The target was a histidine phosphatase family protein from the Bacteroidota/Chlorobiota group, possibly a single domain of the full protein.

Target sequence: MIFNKKETKTLIIMRHAKSSWGDSSVSDHERGLLDKGIKRTGKIAGFIQDNGINPDLIISSTAKRALTTAKIIAKSISYEESKIKQSKNLYLSYVDDVYDELFQLDNSIDSVMIFGHNPCFTDLVNVFANKPIDNLPTSGLAVIEFKTSNWENIPVSKSKLKHLVFPSNLD

The starting binder was a helical miniprotein of 80 residues: VSEETLERVKKLFEEKDYEELMAVIFRALRQASKEQPGSDSPAARAFRAVKESIPIVKKNPELAEEESRESIALVEELLQ

The predicted pose of the binder on its target:
């Protein structure tokens, strides 16, 4: 039996929402979201719904701010919260660590959404963008489509930046 | 990096499958870089060179053969 594989892979990149710095008793890993960050994430969630962006898998940095952002998005698209994968490879990481996550994926997974941090996520967008961006803002979203059926080929595959959405652009 | 990887890459070169060739080399050099200590090891330098080659080929497909040949040479050098 031949399984039909989609000819594309989709990487959905979202930087965590704006978080607090005001409590020195809380470690960086455990910093929580500000109300402004939650509100702006709601605007991005609306964009995700309106454009039918439905990942097969959500992977989040273990940091509270990233995981909380992921839970907000998951709720908005009826993605079961318990199915969110947590990965230390996405916490204060480099592009190469993202490749570690992606190369392990079963190729039956066609779309993955990742939640994490700068500067890694800005760098990751710029690997594939024709025109580089200075900064992926908090709650910023990028959707990249790759012409491959194999996650291991992402670095070299032809790609298209389908969406690049900043919360400020959704007023 | 292994002799089997080099043999596969050379076959892909003969087939003019430069995209798959670069993918194989990228993954092999990435793994080699992780296995050699130091940020400026021979494997780390080879991996950086291949990472720089990829956008060149994406923007200039006519350079794929030349960049592939240079990438093969990096793999050969690491096998010495």
């Amino acid at each position: 039996m031949i399984f039909n594989k989609k000819e594309t892979k989709t990487l959905i990149i979202m930087r965590h929402a704006k978080s607090s710095w005001g409590d020195s008793s809380v470690s960086d890993h455990e910093r929580g979201l500000l109300d402004k960050g939650i509100k702006r994430t709601g605007k991005i969630a609306g964009f995700i719904q309106d454009n039918g962006i439905n990942p097969d898998l959500i992977i989040s940095s273990t940091a509270k701010r990233a995981l909380t952002t992921a839970k907000i998005i998951a709720k908005s698209i009826s993605y079961e919260e318990s199915k969110i994968k947590q990965s230390k490879n996405l916490y204060l990481s480099y592009v190469d660590d993202v490749y570690d996550e992606l190369f392990q994926l079963d190729n039956s997974i066609d779309s993955v959404m990742i939640f994490g941090h700068n500067p890694c996520f800005t760098d990751l967008v710029n690997v594939f963008a024709n025109k580089p961006i200075d900064n992926l803002p908090t709650s910023g979203l990028a959707v990249i489509e790759f012409k491959t059926s194999n996650w291991e080929n992402i670095p070299v595959s032809k790609s298209k930046l389908k969406h690049l959405v900043f919360p400020s652009n959704l007023d | 990096v292994s002799e089997e990887t080099l043999e596969r890459v050379k076959k892909l070169f003969e087939e003019k499958d430069y995209e798959e060739l670069m993918a194989v080399i990228f993954r092999a050099l990435r793994q080699a870089s992780k296995e050699q200590p130091g940020s400026d090891s021979p494997a780390a330098r080879a991996f950086r060179a291949v990472k720089e080659s990829i956008p060149i080929v994406k923007k200039n497909p006519e350079l794929a053969e030349e960049e592939s040949r240079e990438s093969i040479a990096l793999v050969e050098e690491l096998l010495q």

The site on the target combined a helical face carrying Asp96, Asp97, Tyr99, Asp100 and Phe103 with a neighbouring stretch containing Glu152, Asn153, Pro155, Val156 and Ser157. All structures and binding outcomes described here were computed, and none was measured.

At the start, the binder's second helix made most of the contacts. Its Glu20, Ala23 and Arg27 met target Asn153, with Arg27 also pairing with Glu152, and Phe26 lay against Tyr99 and Pro155. Binder Arg30 formed salt bridges with Asp96 and Asp100, and Lys34 with Asp100. From the third helix, Ile54 and Lys58 touched target Val156, and Lys58 hydrogen-bonded to the backbone of Pro155 and Ser157. Each design was compared with the parent sequence, meaning the best one up to that point.

The first design combined L21A and R30M in the second helix and was predicted to strengthen binding. Binder position 21 made no lasting contact either way. Met30 gave up the arginine's salt bridges and its hydrogen bond to the Asp96 backbone, but still packed against target Asp96, Tyr99 and Phe103, while binder Phe47 gained contact with Asp96. A flexible, nonpolar side chain may suit these aromatic rings better than a charged one, although the swaps were not tested separately. Both were carried forward.

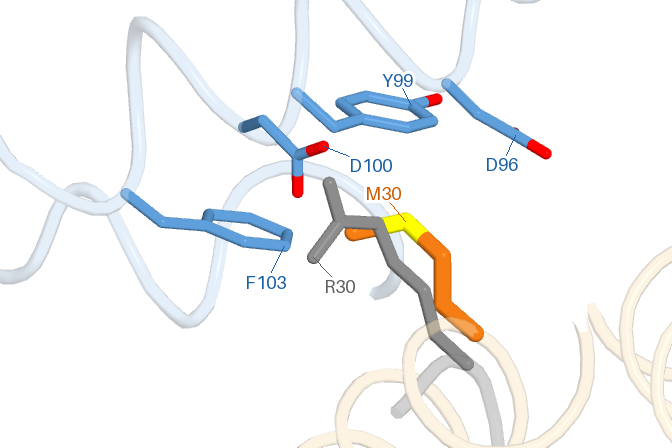
R30M beside target Asp96, Tyr99, Asp100 and Phe103, with the old side chain in gray, the new one in orange and target residues in blue. Only one of the repeated predictions is pictured each time, with dashes for its possible hydrogen bonds; the discussion ignores those that don't recur across predictions.

With E19T, M30R and F47M, predicted binding weakened. No reliable pose emerged, so the new contacts could not be read. In the parent sequence, binder Glu19 only grazed the target around Ser157, while Met30 and Phe47 both rested on Asp96. Disturbing that pair may have been costly, but no single swap could be blamed.

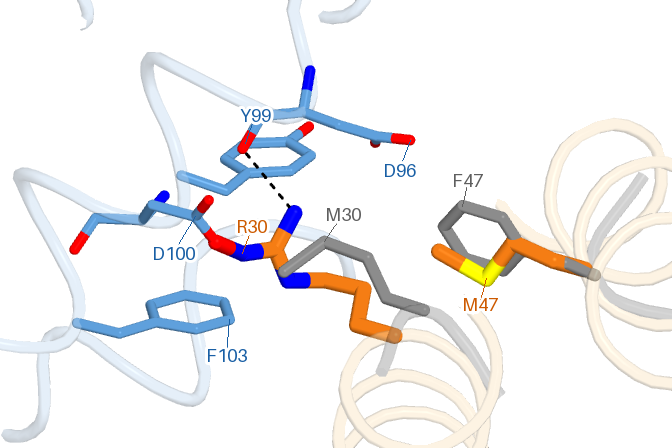
M30R and F47M near target Asp96, Tyr99, Asp100 and Phe103.

E20Q, alone in the second helix, was predicted to strengthen binding greatly. Binder Glu20 had hydrogen-bonded to target Asn153, and Gln20 bonded to both Asn153 and Glu152, although binder Arg27 lost its bond to the Glu152 backbone. Glutamine keeps glutamate's reach, drops its charge and can donate hydrogen bonds, so it probably relieved repulsion beside the acidic Glu152. This design became the parent sequence.

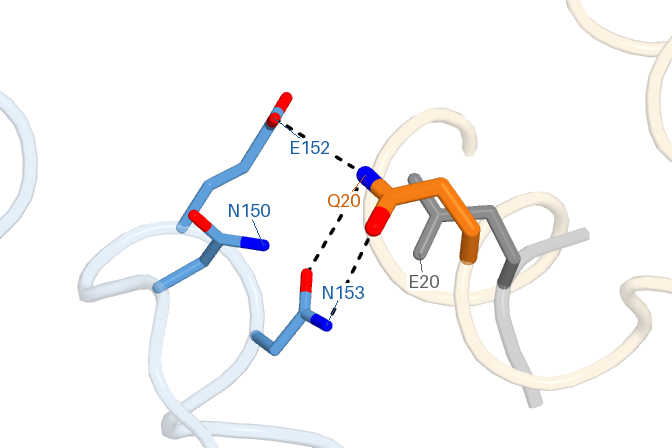
E20Q beside target Asn150, Glu152 and Asn153.

The single swap M30A weakened predicted binding sharply and left no dependable pose. Alanine's methyl group presumably could not span the space that binder Met30 filled against target Asp96, Tyr99 and Phe103. Being nonpolar was apparently not enough at this position without length.

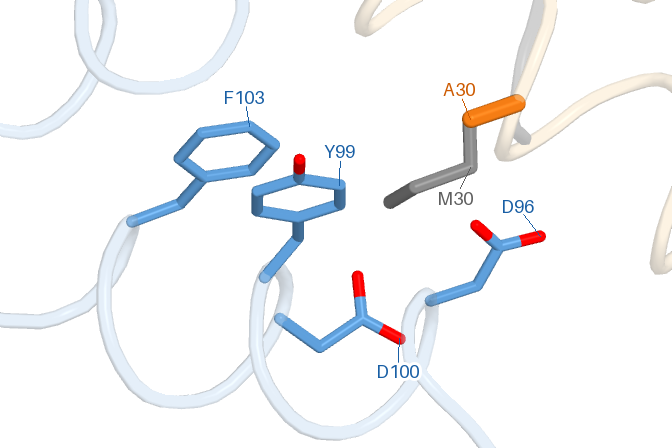
M30A, laid onto the parent's pose, near target Asp96, Tyr99, Asp100 and Phe103.

Pairing Q20F with F47K was predicted to weaken binding greatly, and the binder could not be placed with confidence. Phenylalanine cannot make the hydrogen bonds that binder Gln20 offered target Glu152 and Asn153. Lysine at 47 might in principle pair with Asp96, but it removed the ring that had packed there. Either swap could have caused the loss.

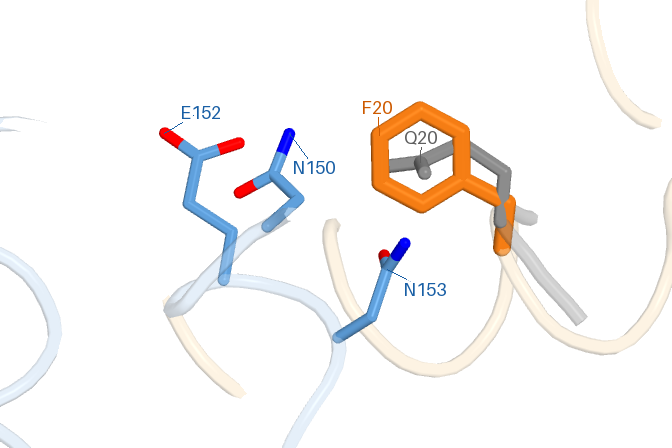
Q20F near target Asn150, Glu152 and Asn153.

For R8A with E19I, the prediction was weaker binding. In the parent sequence, Arg8 of the first helix formed a salt bridge with target Glu152, and Glu19 hydrogen-bonded to Ser157. Ala8 made no steady contact, while Ile19 packed on target Val156, as binder Ala23 now did too. Binder Gln20 also lost its bond to Glu152. The added nonpolar contact seemingly did not repay the polar ones given up.

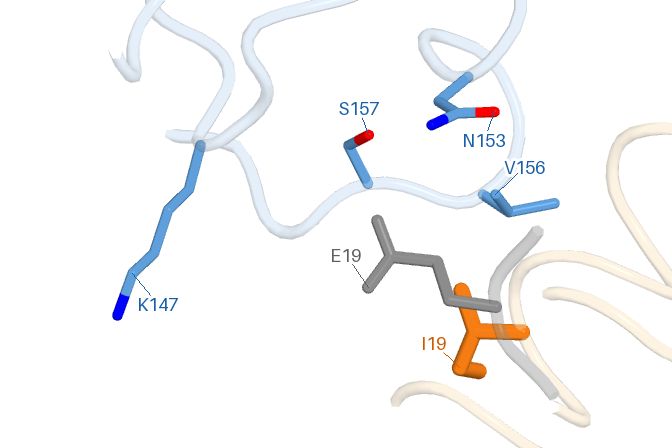
E19I with target Lys147, Asn153, Val156 and Ser157.

A design carrying Q20F, F26Q and M30K was predicted to bind far more weakly and had no trustworthy pose. Together the swaps put a nonpolar ring where binder Gln20 had made hydrogen bonds, and polar groups where Phe26 and Met30 had covered target Tyr99, Phe103 and Pro155. This reversal of chemistry was a plausible cause, though the share of each swap was unknown.

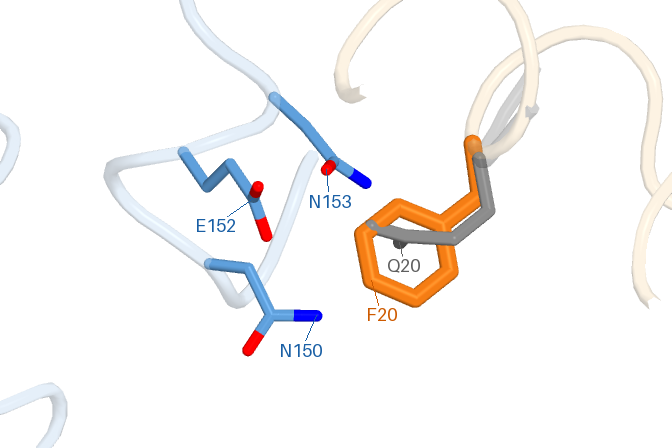
Q20F, laid onto the parent's pose, near target Asn150, Glu152 and Asn153.

E67L left predicted binding about the same. This position in the binder's fourth helix had no steady contact with the target as either glutamate or leucine, and the parent sequence was retained.

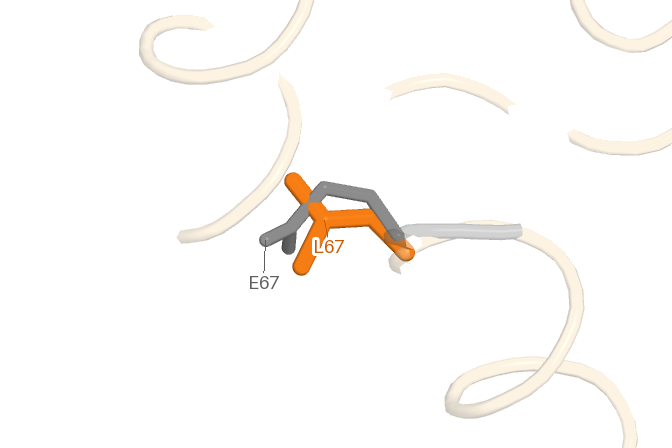
E67L, with no target residue close enough to be drawn.

F26Y together with M30Y brought a large drop in predicted binding. Binder Tyr26 kept its packing on target Tyr99 and Pro155, touched Phe103 and hydrogen-bonded to Asp96. Tyr30 lay against Asp96 and Asp100 and bonded to Asp97, but lacked methionine's contacts with Tyr99 and Phe103. Binder Lys51 gained a salt bridge to Asp96, while the Glu19–Ser157, Ala23–Asn153 and Lys34–Asp100 contacts between binder and target disappeared. The rigid ring at 30 may have fitted poorly and shifted the helix, outweighing the new bonds.

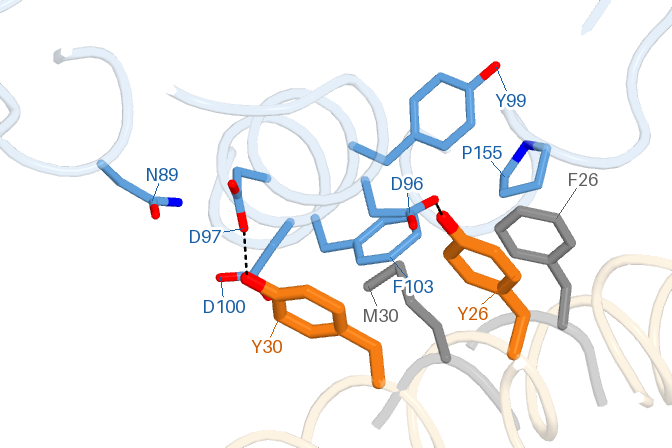
M30Y and F26Y among target Asn89, Asp96, Asp97, Tyr99, Asp100, Phe103 and Pro155.

E19L with M30Y was also predicted to weaken binding greatly. Binder Leu19 traded the hydrogen bond to target Ser157 for packing on Val156, and Tyr30 again left the aromatic rings for the aspartates. Binder Ala23 moved from Asn153 to Val156, Lys34 lost Asp100, and Lys51 gained Asp96. Seeing a similar rearrangement with Phe26 intact pointed to Tyr30 as the likely common cause, though it was never tested alone.

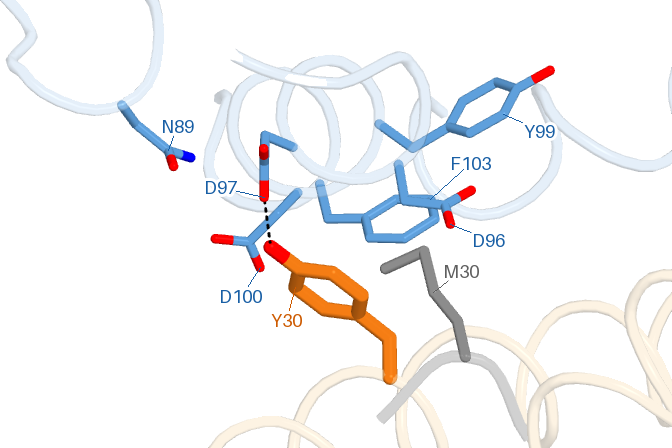
M30Y among target Asn89, Asp96, Asp97, Tyr99, Asp100 and Phe103.

The combination of F47Y, S53A and L63K strengthened predicted binding. In the third helix, binder Tyr47 kept the ring contact with target Asp96 and added a hydrogen bond, a natural role for a hydroxyl beside a carboxylate. Positions 53 and 63 made no steady contact before or after. Tyr47 was the most visible explanation, but effects of the other swaps on the binder's fold could not be excluded. The gain came despite binder Gln20 losing its bond to Glu152 and Lys34 losing a salt bridge to Asp97. All three swaps entered the parent sequence.

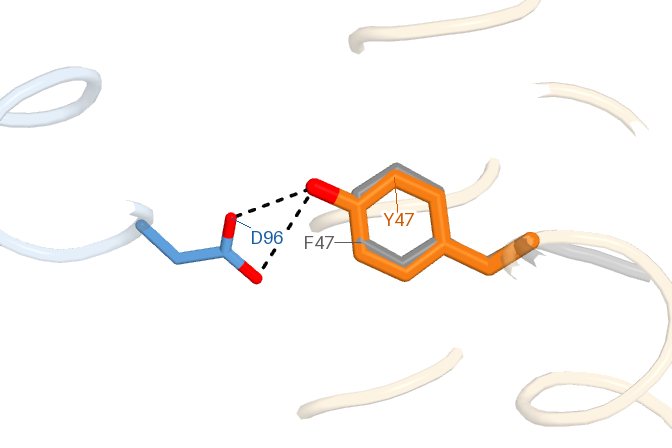
F47Y beside target Asp96.

V50L with E67L made no appreciable difference to predicted binding. Neither binder position, in the third and fourth helices respectively, held a steady contact. Elsewhere, binder Glu19 packed on target Ser157, Phe26 reached Val156, and Gln20 regained its bond to Glu152. That bond had now come and gone without tracking the outcome, suggesting it was secondary. The swaps were not kept.

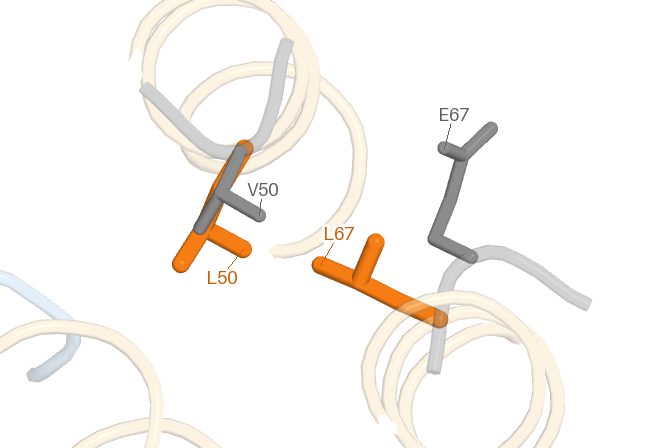
V50L and E67L, with no target residue near enough to be drawn.

Predicted binding fell steeply with Q20N and K34M, and no convincing pose was found. Asparagine keeps the amide of binder Gln20 but is one carbon shorter, so it may have fallen short of target Asn153. Methionine could not replace the salt bridge from Lys34 to Asp100. The two effects could not be separated.

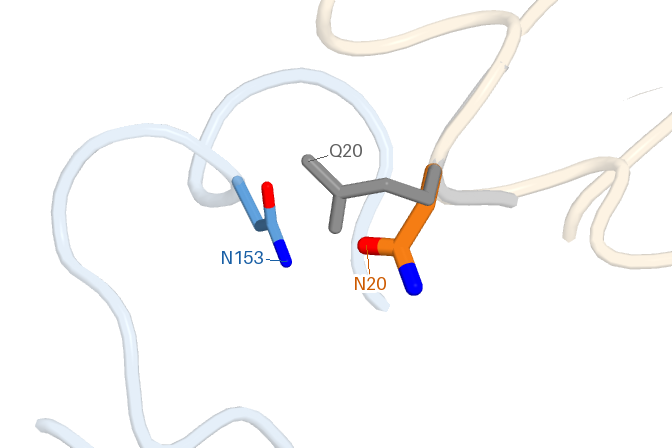
Q20N, laid onto the parent's pose, near target Asn153.

K59E was essentially neutral for predicted binding. Although it reversed a charge right next to binder Lys58 in the third helix, neither side chain engaged the target steadily. The parent sequence stayed as it was.

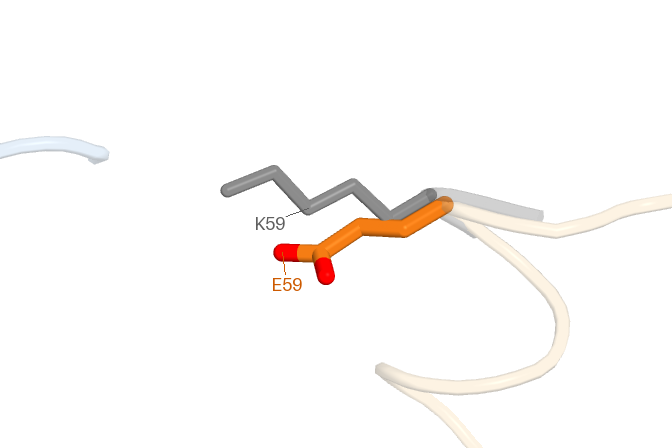
K59E, with no target residue close enough to be drawn.

Y47L with K58Q was predicted to weaken binding substantially, with the pose left uncertain. Leucine lacks the ring and hydroxyl that binder Tyr47 presented to target Asp96. Glutamine is shorter than lysine and uncharged, and may not have matched the hold of Lys58 on Val156 and the backbone of Pro155 and Ser157.

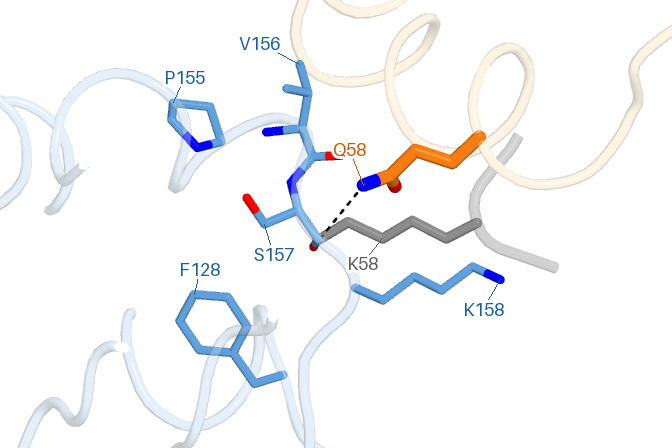
K58Q near target Phe128, Pro155, Val156, Ser157 and Lys158.

F26K, Y47E and K58H together gave much weaker predicted binding and no credible pose. Lysine put a charge where binder Phe26 had covered target Tyr99, Phe103 and Pro155. Glutamate at 47 risked repelling Asp96, and histidine lacked the reach of Lys58. Any of these could have contributed.

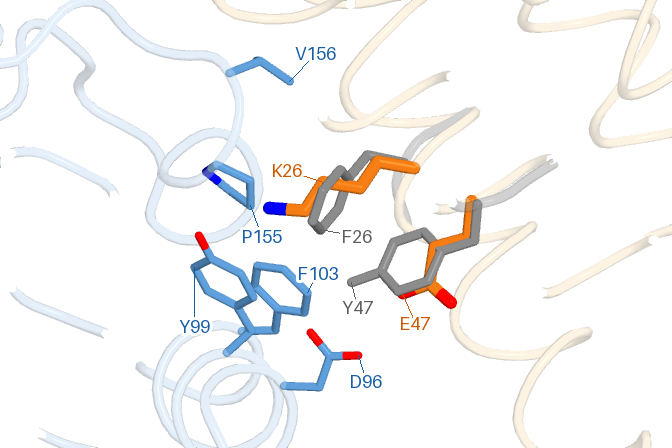
F26K and Y47E, laid onto the parent's pose, near target Asp96, Tyr99, Phe103, Pro155 and Val156.

The best design overall carried E20Q, L21A, R30M, F47Y, S53A and L63K. It had a confidently modelled interface and was predicted to bind far more strongly than the start.

Final sequence: VSEETLERVKKLFEEKDYEQAMAVIFRALMQASKEQPGSDSPAARAYRAVKEAIPIVKKNPEKAEEESRESIALVEELLQ

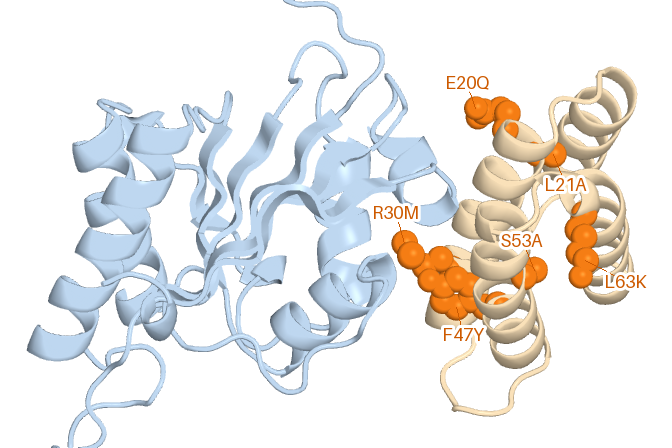
The final complex, with the target in pale blue, the binder in pale orange and side chains that differ from the start as orange spheres.

For this target, the predictions favored a nonpolar centre with well-matched polar groups around it. The clearest preferences, from single swaps, were for glutamine over glutamate at binder position 20, beside target Glu152 and Asn153, and for methionine over alanine at 30, against Tyr99 and Phe103. Combined swaps supported phenylalanine at 26 over Tyr99, Phe103 and Pro155, and tyrosine at 47 beside Asp96. They were also consistent with keeping binder Glu19 for Ser157, Lys34 for Asp100 and Lys58 for the backbone around Val156. Binder Ala23, Arg27 and Ile54 completed the interface but were never varied.

The predictions argued against a negative charge at 20 or a tiny side chain at 30. With less certainty, they disfavored bulky or shortened residues at 20, tyrosine or charged residues at 30, and loss of the rings at 26 and 47. Swaps at 50, 59 and 67, which made no steady contact with the target, offered no predicted gain.